# Mutational analysis of a minibinder against a Viridibacillus BRCT domain-containing protein

## The starting design

The starting design is a 67-residue minibinder that lies along an exposed strand of its target, a BRCT domain-containing protein from Viridibacillus. All structures here are computed models of the complex, and all binding outcomes are predictions drawn from them, not measurements.

Target sequence: MDFVAIDIETANQWRDSICSIGLVKVVNGEIQDTLYTYINPEQPFDEYHTHQHGLTAEMVQHAPTFKEFYPTLCRWLNNQFVVAHYVKYDENVIQESCESIQQLSPYCRYGCSFELAQKAFPNLSNYKLTSVASNLSIPLSMENADLIASIVLTISKMKNIQQINRLFNSTFENSQNVTLSMNAPFFKGKTVVFTGGLQGMTRSSAAQKLRQAGGIFSNIVSKQTNYLVISRNSIEHSESGHKSSKFQKAEHLIATGHSIQLMHEELFIEKLK

Starting binder sequence: MRILARRSFLDEDGRRRYFALFADDDDDRDLVELSEADYEELRREYANTGDYAALYRFYLRYKRRRR

The two are predicted to dock like this:
């Protein structure tokens, strides 16, 4: 599964007013690269667009212009399958922005994560990006291009379709959700909580890999928790008498007979393999 | 002090590395490598605020490692 997720914001009603670009490159089903950059649109911001995305002329005044960013955009998008939520908007914005600098649009194919979600899950109340992500238990703390990438990867795993072209051409009429692992991975059906920063990966990447393995990510230690993943820093603090609230709650639950297991982050990473 | 861009990628060892591009009012730009925790703090707390003094204090915690 290879693709690039893109998210674009514009400063005003004109399609050549790009003021931010988010990019997430997926290689072999794994997030390889991310880039979030402001773009100086060299145009005014209107109140409606600023209200929607929070960006202002002051925030972007030192950012590259679209012309300056164009070679980088081409390196990210050329020969790629490019995914956006409502992709016709993003495709049109890119096309008009390229025309304004007298350049060709990147050579790529487009897919729409909005349409993908509609076909995969026809009974959602709406298909806004955050609604689709929430329904798939994807953390809304992620930025929009990460949400798009995570939605595509999650649907790919749930429907057991690993090739990007097949995924976006599927009807899903006779598909069944597949257990996330054929070899019953260690975390299948297990609720996992992290405490402290992970040194080997982001919490977002760890949560994504955990969900891909059939595990349940949670921010709260409870009676439902199977594993509390502990960083080296949390171990050092516990030995010196400084324990996180999550660590303390887990110890209390263990002491009262609940089956929570403490796990070092290194073992967590090993068990994800 | 402003944040212009953020980037992450997997290195050859499969470890994710995080970077932010800062700019001062004179367009002097500095690409700074951050820990995951500080990258997430930057994203959540400073990228959308417009509090440039707070962002400058954040930036000062991370001097350029290569000069």
């Amino acid at each position: 599964m290879d693709f690039v997720a893109i998210d674009i914001e514009t400063a005003n009603q004109w399609r050549d007013s790009i003021c931010s670009i988010g990019l997430v490159k997926v290689v072999n089903g794994e997030i390889q690269d991310t880039l979030y950059t402001y773009i100086n649109p060299e145009q005014p911001f209107d109140e409606y667009h600023t209200h929607q995305h929070g960006l202002t002329a002051e925030m972007v005044q030192h950012a590259p212009t679209f012309k300056e960013f164009y070679p980088t955009l081409c390196r990210w998008l050329n020969n790629q399958f490019v995914v956006a939520h409502y992709v016709k908007y993003d495709e049109n914005v890119i096309q008009e922005s390229c025309e304004s600098i007298q350049q060709l649009s990147p050579y790529c194919r487009y897919g729409c994560s909005f349409e993908l979600a509609q076909k995969a899950f026809p009974n959602l109340s709406n298909y806004k990006l955050t609604s689709v992500a929430s329904n798939l238990s994807i953390p809304l703390s992620m930025e929009n291009a990460d949400l798009i990438a995570s939605i595509v990867l999650t649907i790919s795993k749930m429907k057991n379709i690993q090739q990007i072209n097949r995924l976006f051409n599927s009807t899903f009429e006779n598909s069944q959700n597949v257990t996330l692992s054929m070899n019953a991975p260690f975390f299948k059906g297990k609720t996992v909580v992290f405490t402290g920063g992970l040194q080997g990966m982001t919490r977002s990447s760890a949560a994504q890999k955990l969900r891909q393995a059939g595990g349940i990510f949670s921010n709260i230690v409870s009676k439902q928790t199977n594993y509390l993943v502990i960083s080296r820093n949390s171990i050092e603090h516990s030995e010196s008498g400084h324990k996180s609230s999550k660590f303390q709650k887990a110890e209390h639950l263990i002491a009262t007979g609940h089956s929570i297991q403490l796990m070092h982050e290194e073992l967590f990473i090993e068990k994800l393999k | 002090m402003r944040i212009l861009a953020r980037r992450s990628f997997l290195d050859e060892d499969g470890r994710r590395r995080y970077f932010a591009l800062f700019a001062d009012d004179d367009d002097d730009r500095d690409l700074v490598e951050l820990s995951e925790a500080d990258y997430e703090e930057l994203r959540r707390e400073y990228a959308n605020t417009g509090d440039y003094a707070a962002l400058y204090r954040f930036y000062l915690r991370y001097k350029r490692r290569r000069r």

The binder's first strand pairs with the target strand: L4, R6, S8 and L10 form backbone hydrogen bonds with target Y38, Y36, T34 and Q32, respectively. At one end, binder R2, L4, D27 and R29 gather around target H62. At the other, binder R16 hydrogen-bonds to the backbone of target I31. Binder R6 and R7 form salt bridges with target E143 and D33, and binder R43 reaches target S141 and E143.

Each variant is compared with the parent sequence, the best design up to that point. Mutations always refer to the binder.

## The paired strand and its surroundings

Against the parent sequence, A5→Y + R16→L is predicted to give a much poorer binder. In the parent, A5 on the first strand rests against target T37, and R16 on the second bonds to the target I31 backbone. The variant has no reliable modeled placement. Tyrosine may crowd the space, and leucine cannot donate a side-chain hydrogen bond, but this variant does not separate the two effects.

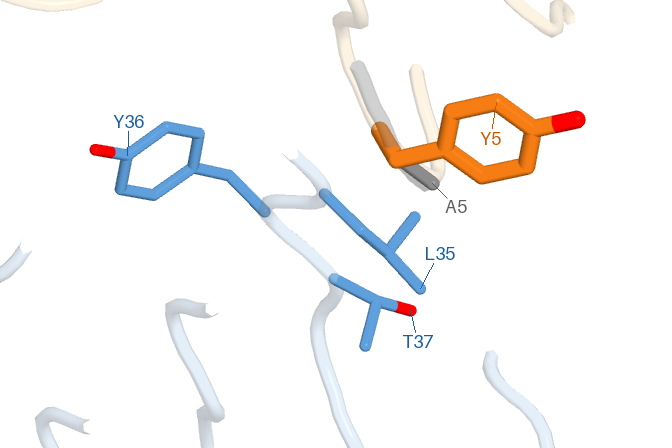
A5→Y beside target L35, Y36 and T37, overlaid on the earlier pose, with the old side chain gray, the new one orange and target residues blue. Dashes in these pictures mark polar contacts in a single prediction; the text goes by what most predictions agree on, which may be fewer bonds.

Between G50→K and the parent sequence, the predicted advantage goes to the variant. Neither glycine nor lysine at this loop position touches the target consistently, so the contacts do not explain the gain. K50 is carried forward.

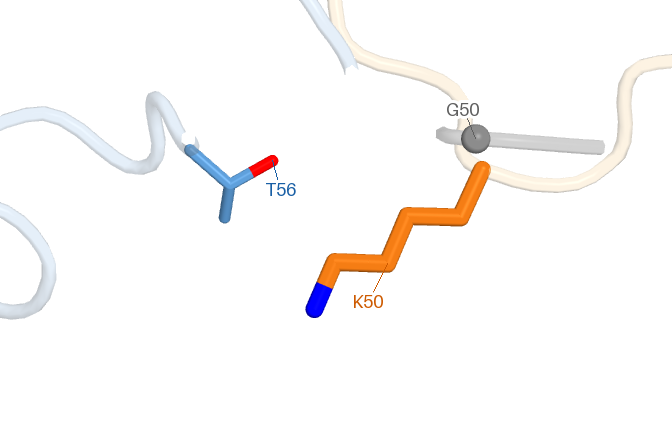
G50→K near target T56, with the old binder overlaid on the new pose.

If tested, L4→A + S8→N + R15→K is expected to come out far behind the parent sequence. L4 packs against target H62 and A63 and pairs with Y38; alanine loses all of this and makes only a backbone bond to target T37. Binder L10 also loses its packing against target Q32. N8 keeps the hydrogen bonds to target T34 and adds packing there, while position 15 remains free of stable contacts. The shortened side chain at position 4 is the likeliest cause, though it is not isolated.

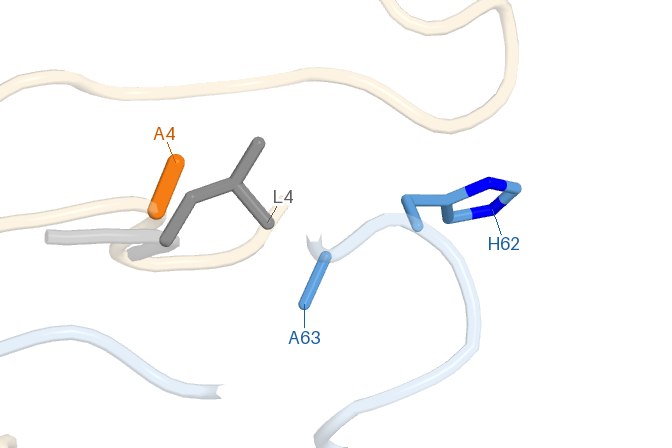
L4→A beside target H62 and A63.

R15→Q is predicted to make binding neither stronger nor weaker. This second-strand position has no lasting target contact with either residue, which suggests its charge is dispensable. The parent keeps R15.

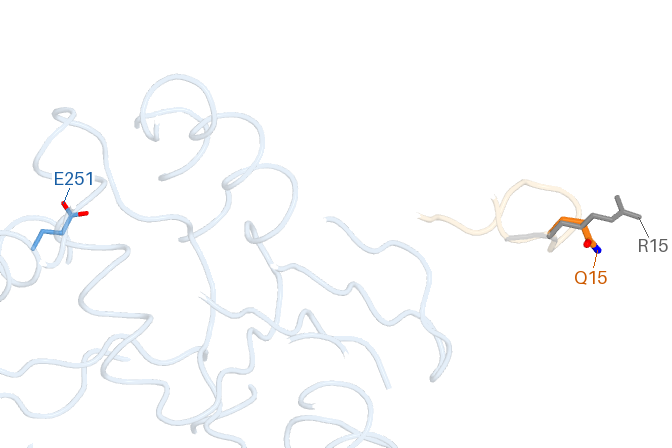
R15→Q, shown with target E251.

## The H62 loop and the two ends of the strand

Predicted binding after L4→D is much weaker. Aspartate retains the backbone pairing with target Y38 and adds a backbone bond to T37, but the packing against target H62 and A63 disappears. Backbone bonds alone therefore seem insufficient here. Leucine can cover the histidine ring and alanine methyl group, whereas a short, charged side chain prefers water.

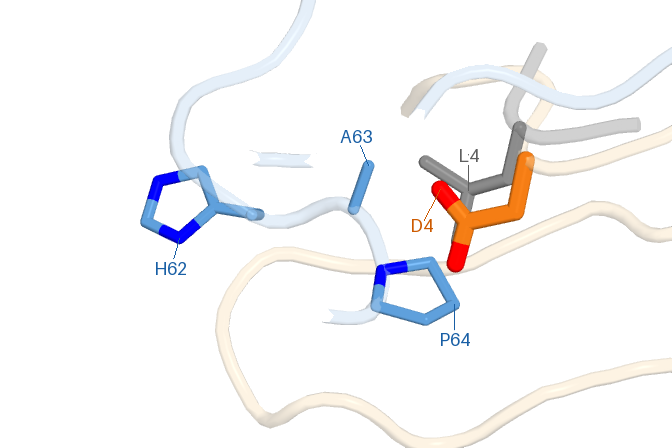
L4→D beside target H62, A63 and P64.

D25→E is predicted to leave the binder about as good as the parent sequence. Both acidic residues only graze target H62 from a binder loop, and the extra methylene finds no new contact. D25 stays.

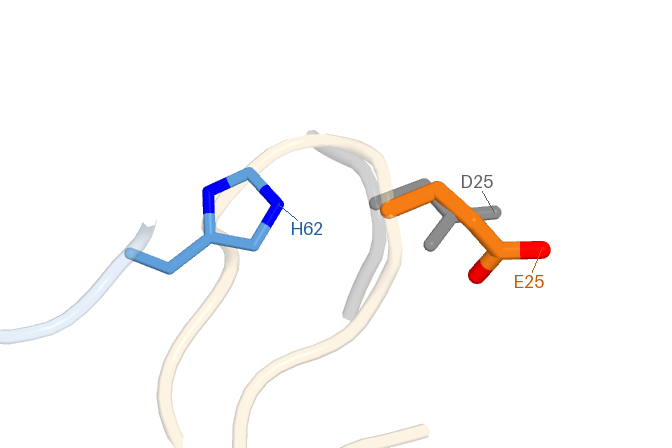
D25→E near target H62.

Comparing R16→L alone with the parent sequence gives a large predicted advantage to the parent. Arginine's hydrogen bond to the target I31 backbone is no longer possible, and the complex cannot be modeled with confidence. The long, polar side chain probably secures this end of the interface. This mutation could by itself account for the earlier A5→Y + R16→L result, leaving the effect of Y5 unknown.

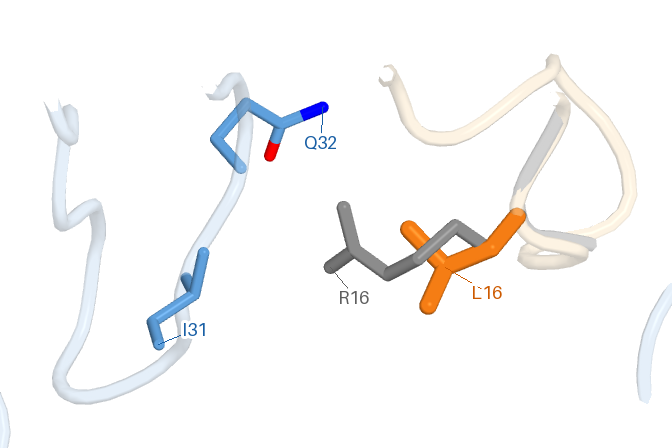
R16→L near target I31 and Q32, overlaid on the earlier pose.

In a test, F9→I is expected to finish level with the parent sequence. Isoleucine lies against target D33 as phenylalanine does, so this first-strand position appears not to need an aromatic ring. F9 is retained.

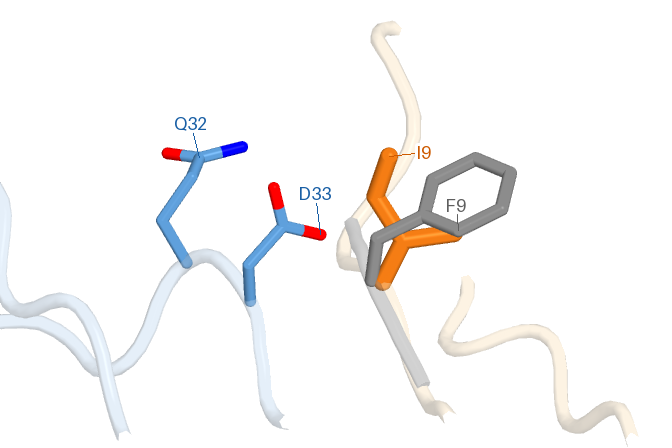
F9→I beside target Q32 and D33.

The predicted effect of L4→K + L10→I + R29→I is that binding gets much weaker. In the parent, L4 covers target H62 and A63, L10 pairs with and packs against target Q32, and R29 on the third strand bonds to the target H62 backbone. The variant yields no dependable pose. A charge at position 4 plausibly hurts, as aspartate does, but with both ends of the interface altered no single cause can be assigned.

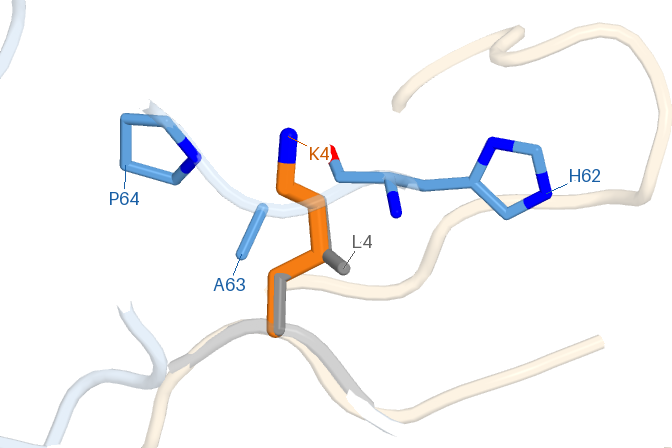
L4→K beside target H62, A63 and P64, overlaid on the earlier pose.

Binding after F9→G + L10→H is predicted to be far weaker. These neighbors contact target D33 and Q32 in the parent, but the variant's position on the target is uncertain. Glycine removes a packing side chain and favors strand structure poorly, which could loosen the pairing. Histidine's share of the effect is unresolved.

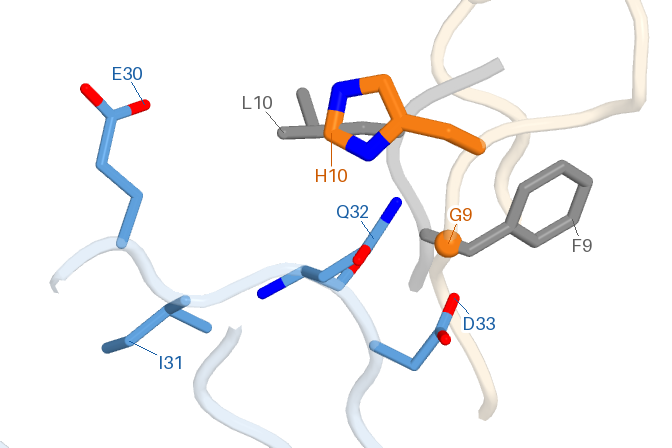
F9→G + L10→H near target E30, I31, Q32 and D33.

## The first strand and the second helix

Relative to the parent sequence, S8→F + Y52→N is predicted to make a far poorer binder. S8 hydrogen-bonds to target T34 through both backbone and side chain, and Y52, on the second helix, lies against target E58 in the parent. No convincing complex emerges for the variant. Phenylalanine lacks the hydroxyl and may be too bulky, while asparagine gives up an aromatic packing surface; either could be responsible.

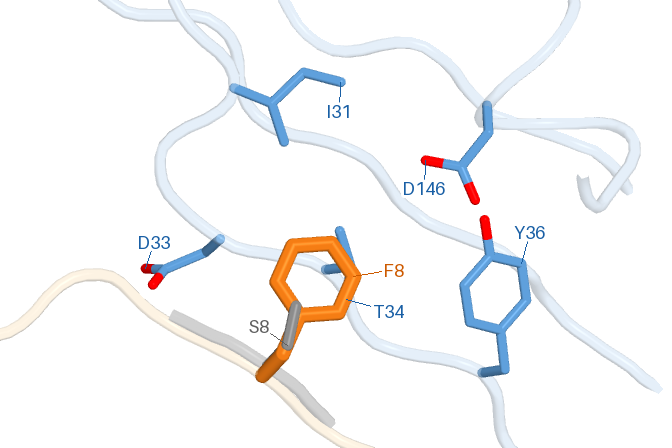
S8→F near target T34, Y36 and D146, overlaid on the earlier pose.

Between A5→Y + R6→L + D24→S and the parent sequence, the predictions strongly favor the parent. A5 ordinarily touches target T37, R6 pairs with and packs against target Y36 while forming a salt bridge with E143, and D24 only brushes target H62. The variant has no reliable pose. Removal of the charge at position 6 and crowding at position 5 are both plausible explanations.

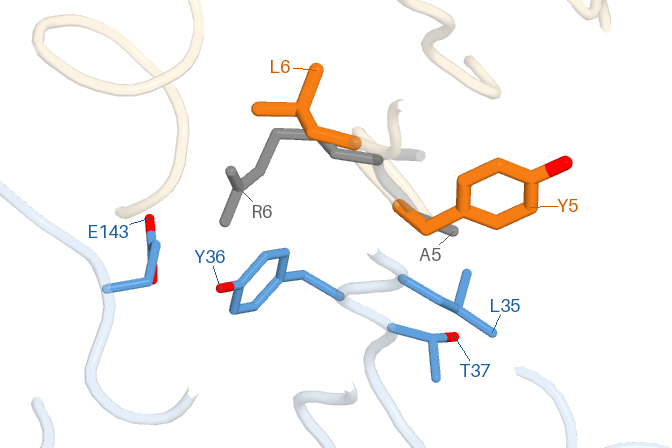
A5→Y + R6→L beside target L35, Y36, T37 and E143, overlaid on the earlier pose.

If tested, L10→K + D27→G + Y52→F is expected to come out ahead of the parent sequence. K10 keeps the backbone pairing with target Q32 and trades leucine's packing for another hydrogen bond to Q32 and a salt bridge with target E30. F52 extends the helix's contact from target E58 to M59, a nonpolar partner suited to a phenyl ring. Position 27 stays at the fringe of target H62, while binder D25 gains a backbone hydrogen bond to that residue. The gain belongs to the set, and all three mutations enter the parent sequence.

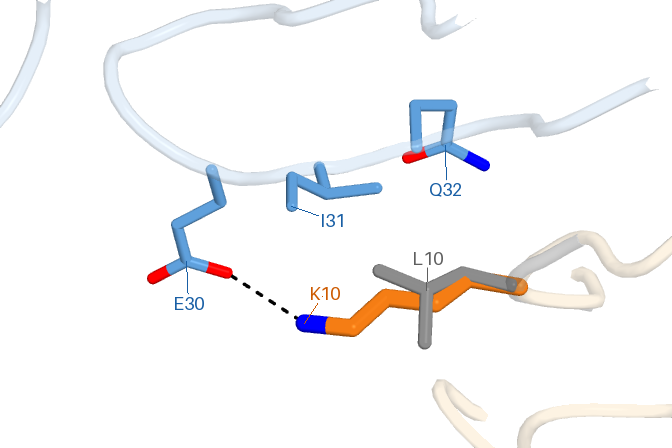
L10→K beside target E30, I31 and Q32.

S8→T is expected to neither strengthen nor weaken binding. Threonine also carries a hydroxyl and preserves the hydrogen bonds to target T34. Binder K50 comes to rest against target M59 in this model, without an evident benefit. S8 stays.

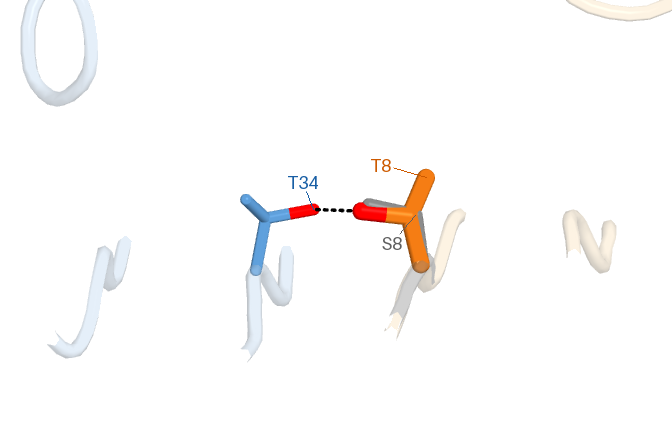
S8→T beside target T34.

## The Y36–Y38 surface, E143 and T34

Predicted binding after I3→F + Y62→L is stronger. I3 scarcely reaches target Y38, whereas the larger F3 packs against it, a natural match of two aromatic side chains. Binder position 62, on the second helix, has no stable target contact before or after. New packing also appears between binder R6, A23 and K50 and target E143, H62 and M59, respectively. F3 offers the most direct explanation, although an indirect effect of L62 cannot be excluded. Both are carried forward.

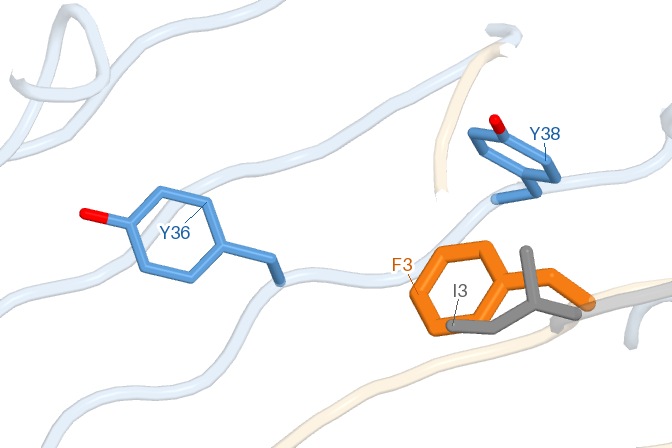
I3→F beside target Y36 and Y38.

Against the parent sequence, R6→F is predicted to produce a much poorer binder. Phenylalanine preserves the backbone pairing with target Y36 and the packing against Y36 and E143, but cannot form the salt bridge with E143. That charge pair thus appears essential to what R6 contributes, consistent with the earlier variant containing R6→L.

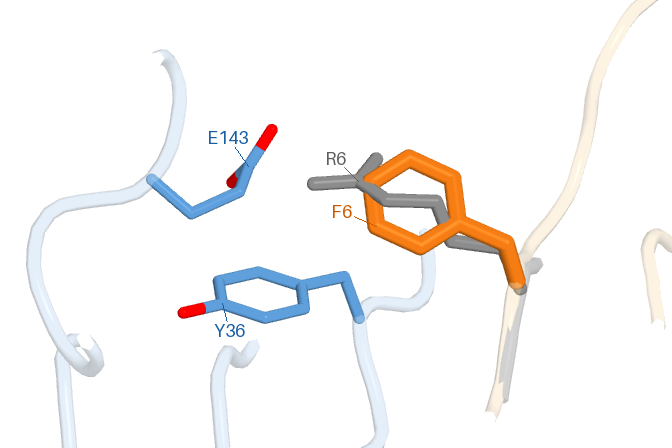
R6→F beside target Y36 and E143.

The predicted comparison of S8→T + R29→K with the parent sequence is a tie. T8 again maintains the bonds to target T34. K29 loses arginine's hydrogen bond to the target H62 backbone and makes only glancing contact, while binder R43 gains a salt bridge with target E143. Either the lost bond matters little or the new one offsets it. Neither mutation is adopted.

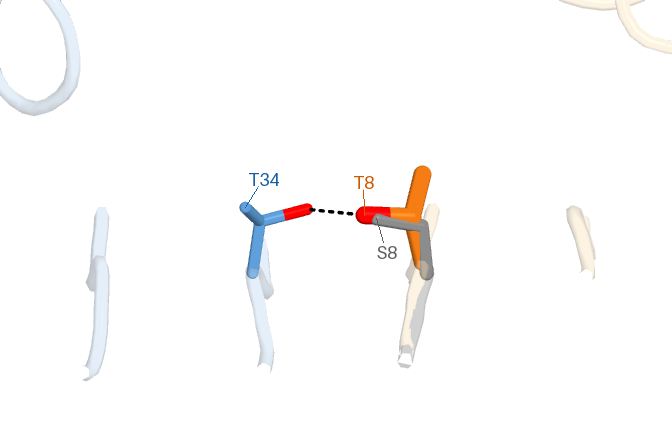
S8→T beside target T34, in the variant that also carries R29→K.

If tested, S8→T + R66→Q + R67→Q is expected to perform on a par with the parent sequence. The hydrogen bonds to target T34 persist, and the two C-terminal residues have no lasting target contact as arginines or glutamines. Their charge appears unimportant, and the parent is unchanged.

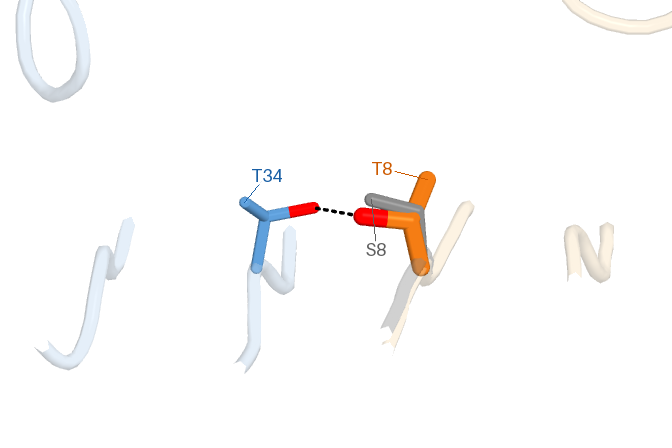
S8→T beside target T34, with the old binder overlaid on the new pose.

## The final design

The best design carries I3→F + L10→K + D27→G + G50→K + Y52→F + Y62→L. It is predicted to bind far better than the starting design, and its interface is modeled with confidence. The original strand pairing remains, and binder A47 and N48 also hydrogen-bond to target Y38.

Final binder sequence: MRFLARRSFKDEDGRRRYFALFADDDGDRDLVELSEADYEELRREYANTKDFAALYRFYLRLKRRRR

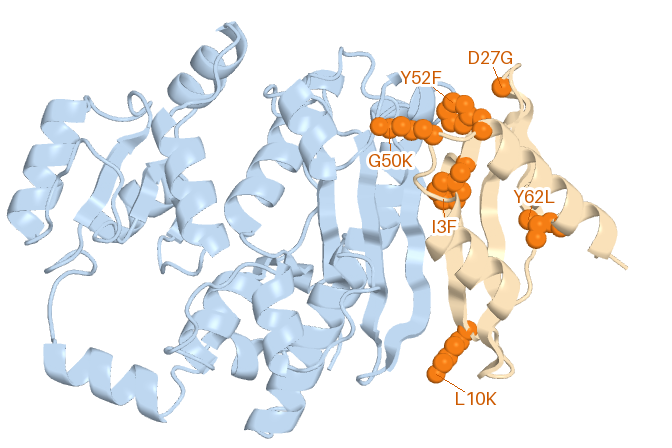
The final complex, with the target pale blue, the binder pale orange and side chains that differ from the start as orange spheres.

## What the target wants from a binder

The predictions favor a binder strand paired with target Q32, T34, Y36 and Y38 and supported by well-matched side chains. Single mutations give the clearest evidence for three binder positions: a nonpolar leucine at 4 against target H62 and A63, a positively charged arginine at 6 facing target E143, and an arginine at 16 that bonds to the target I31 backbone. Position 8 accepts serine or threonine opposite target T34, and position 9 accepts phenylalanine or isoleucine over target D33.

Combined variants also favor phenylalanine at 3 against target Y38, lysine at 10 beside target E30, and phenylalanine at 52 against target E58 and M59, though their individual contributions are unresolved. Lysine is preferred to glycine at 50, for reasons the contacts leave unclear. Positions 15, 25, 29, 66 and 67 tolerate the mild substitutions tried.

The predictions argue against a short, charged side chain at 4 and against nonpolar replacements for the arginines at 6 and 16. Alanine or lysine at 4, bulky aromatics at 5 or 8, and glycine at 9 also warrant caution, although each appears only alongside other mutations.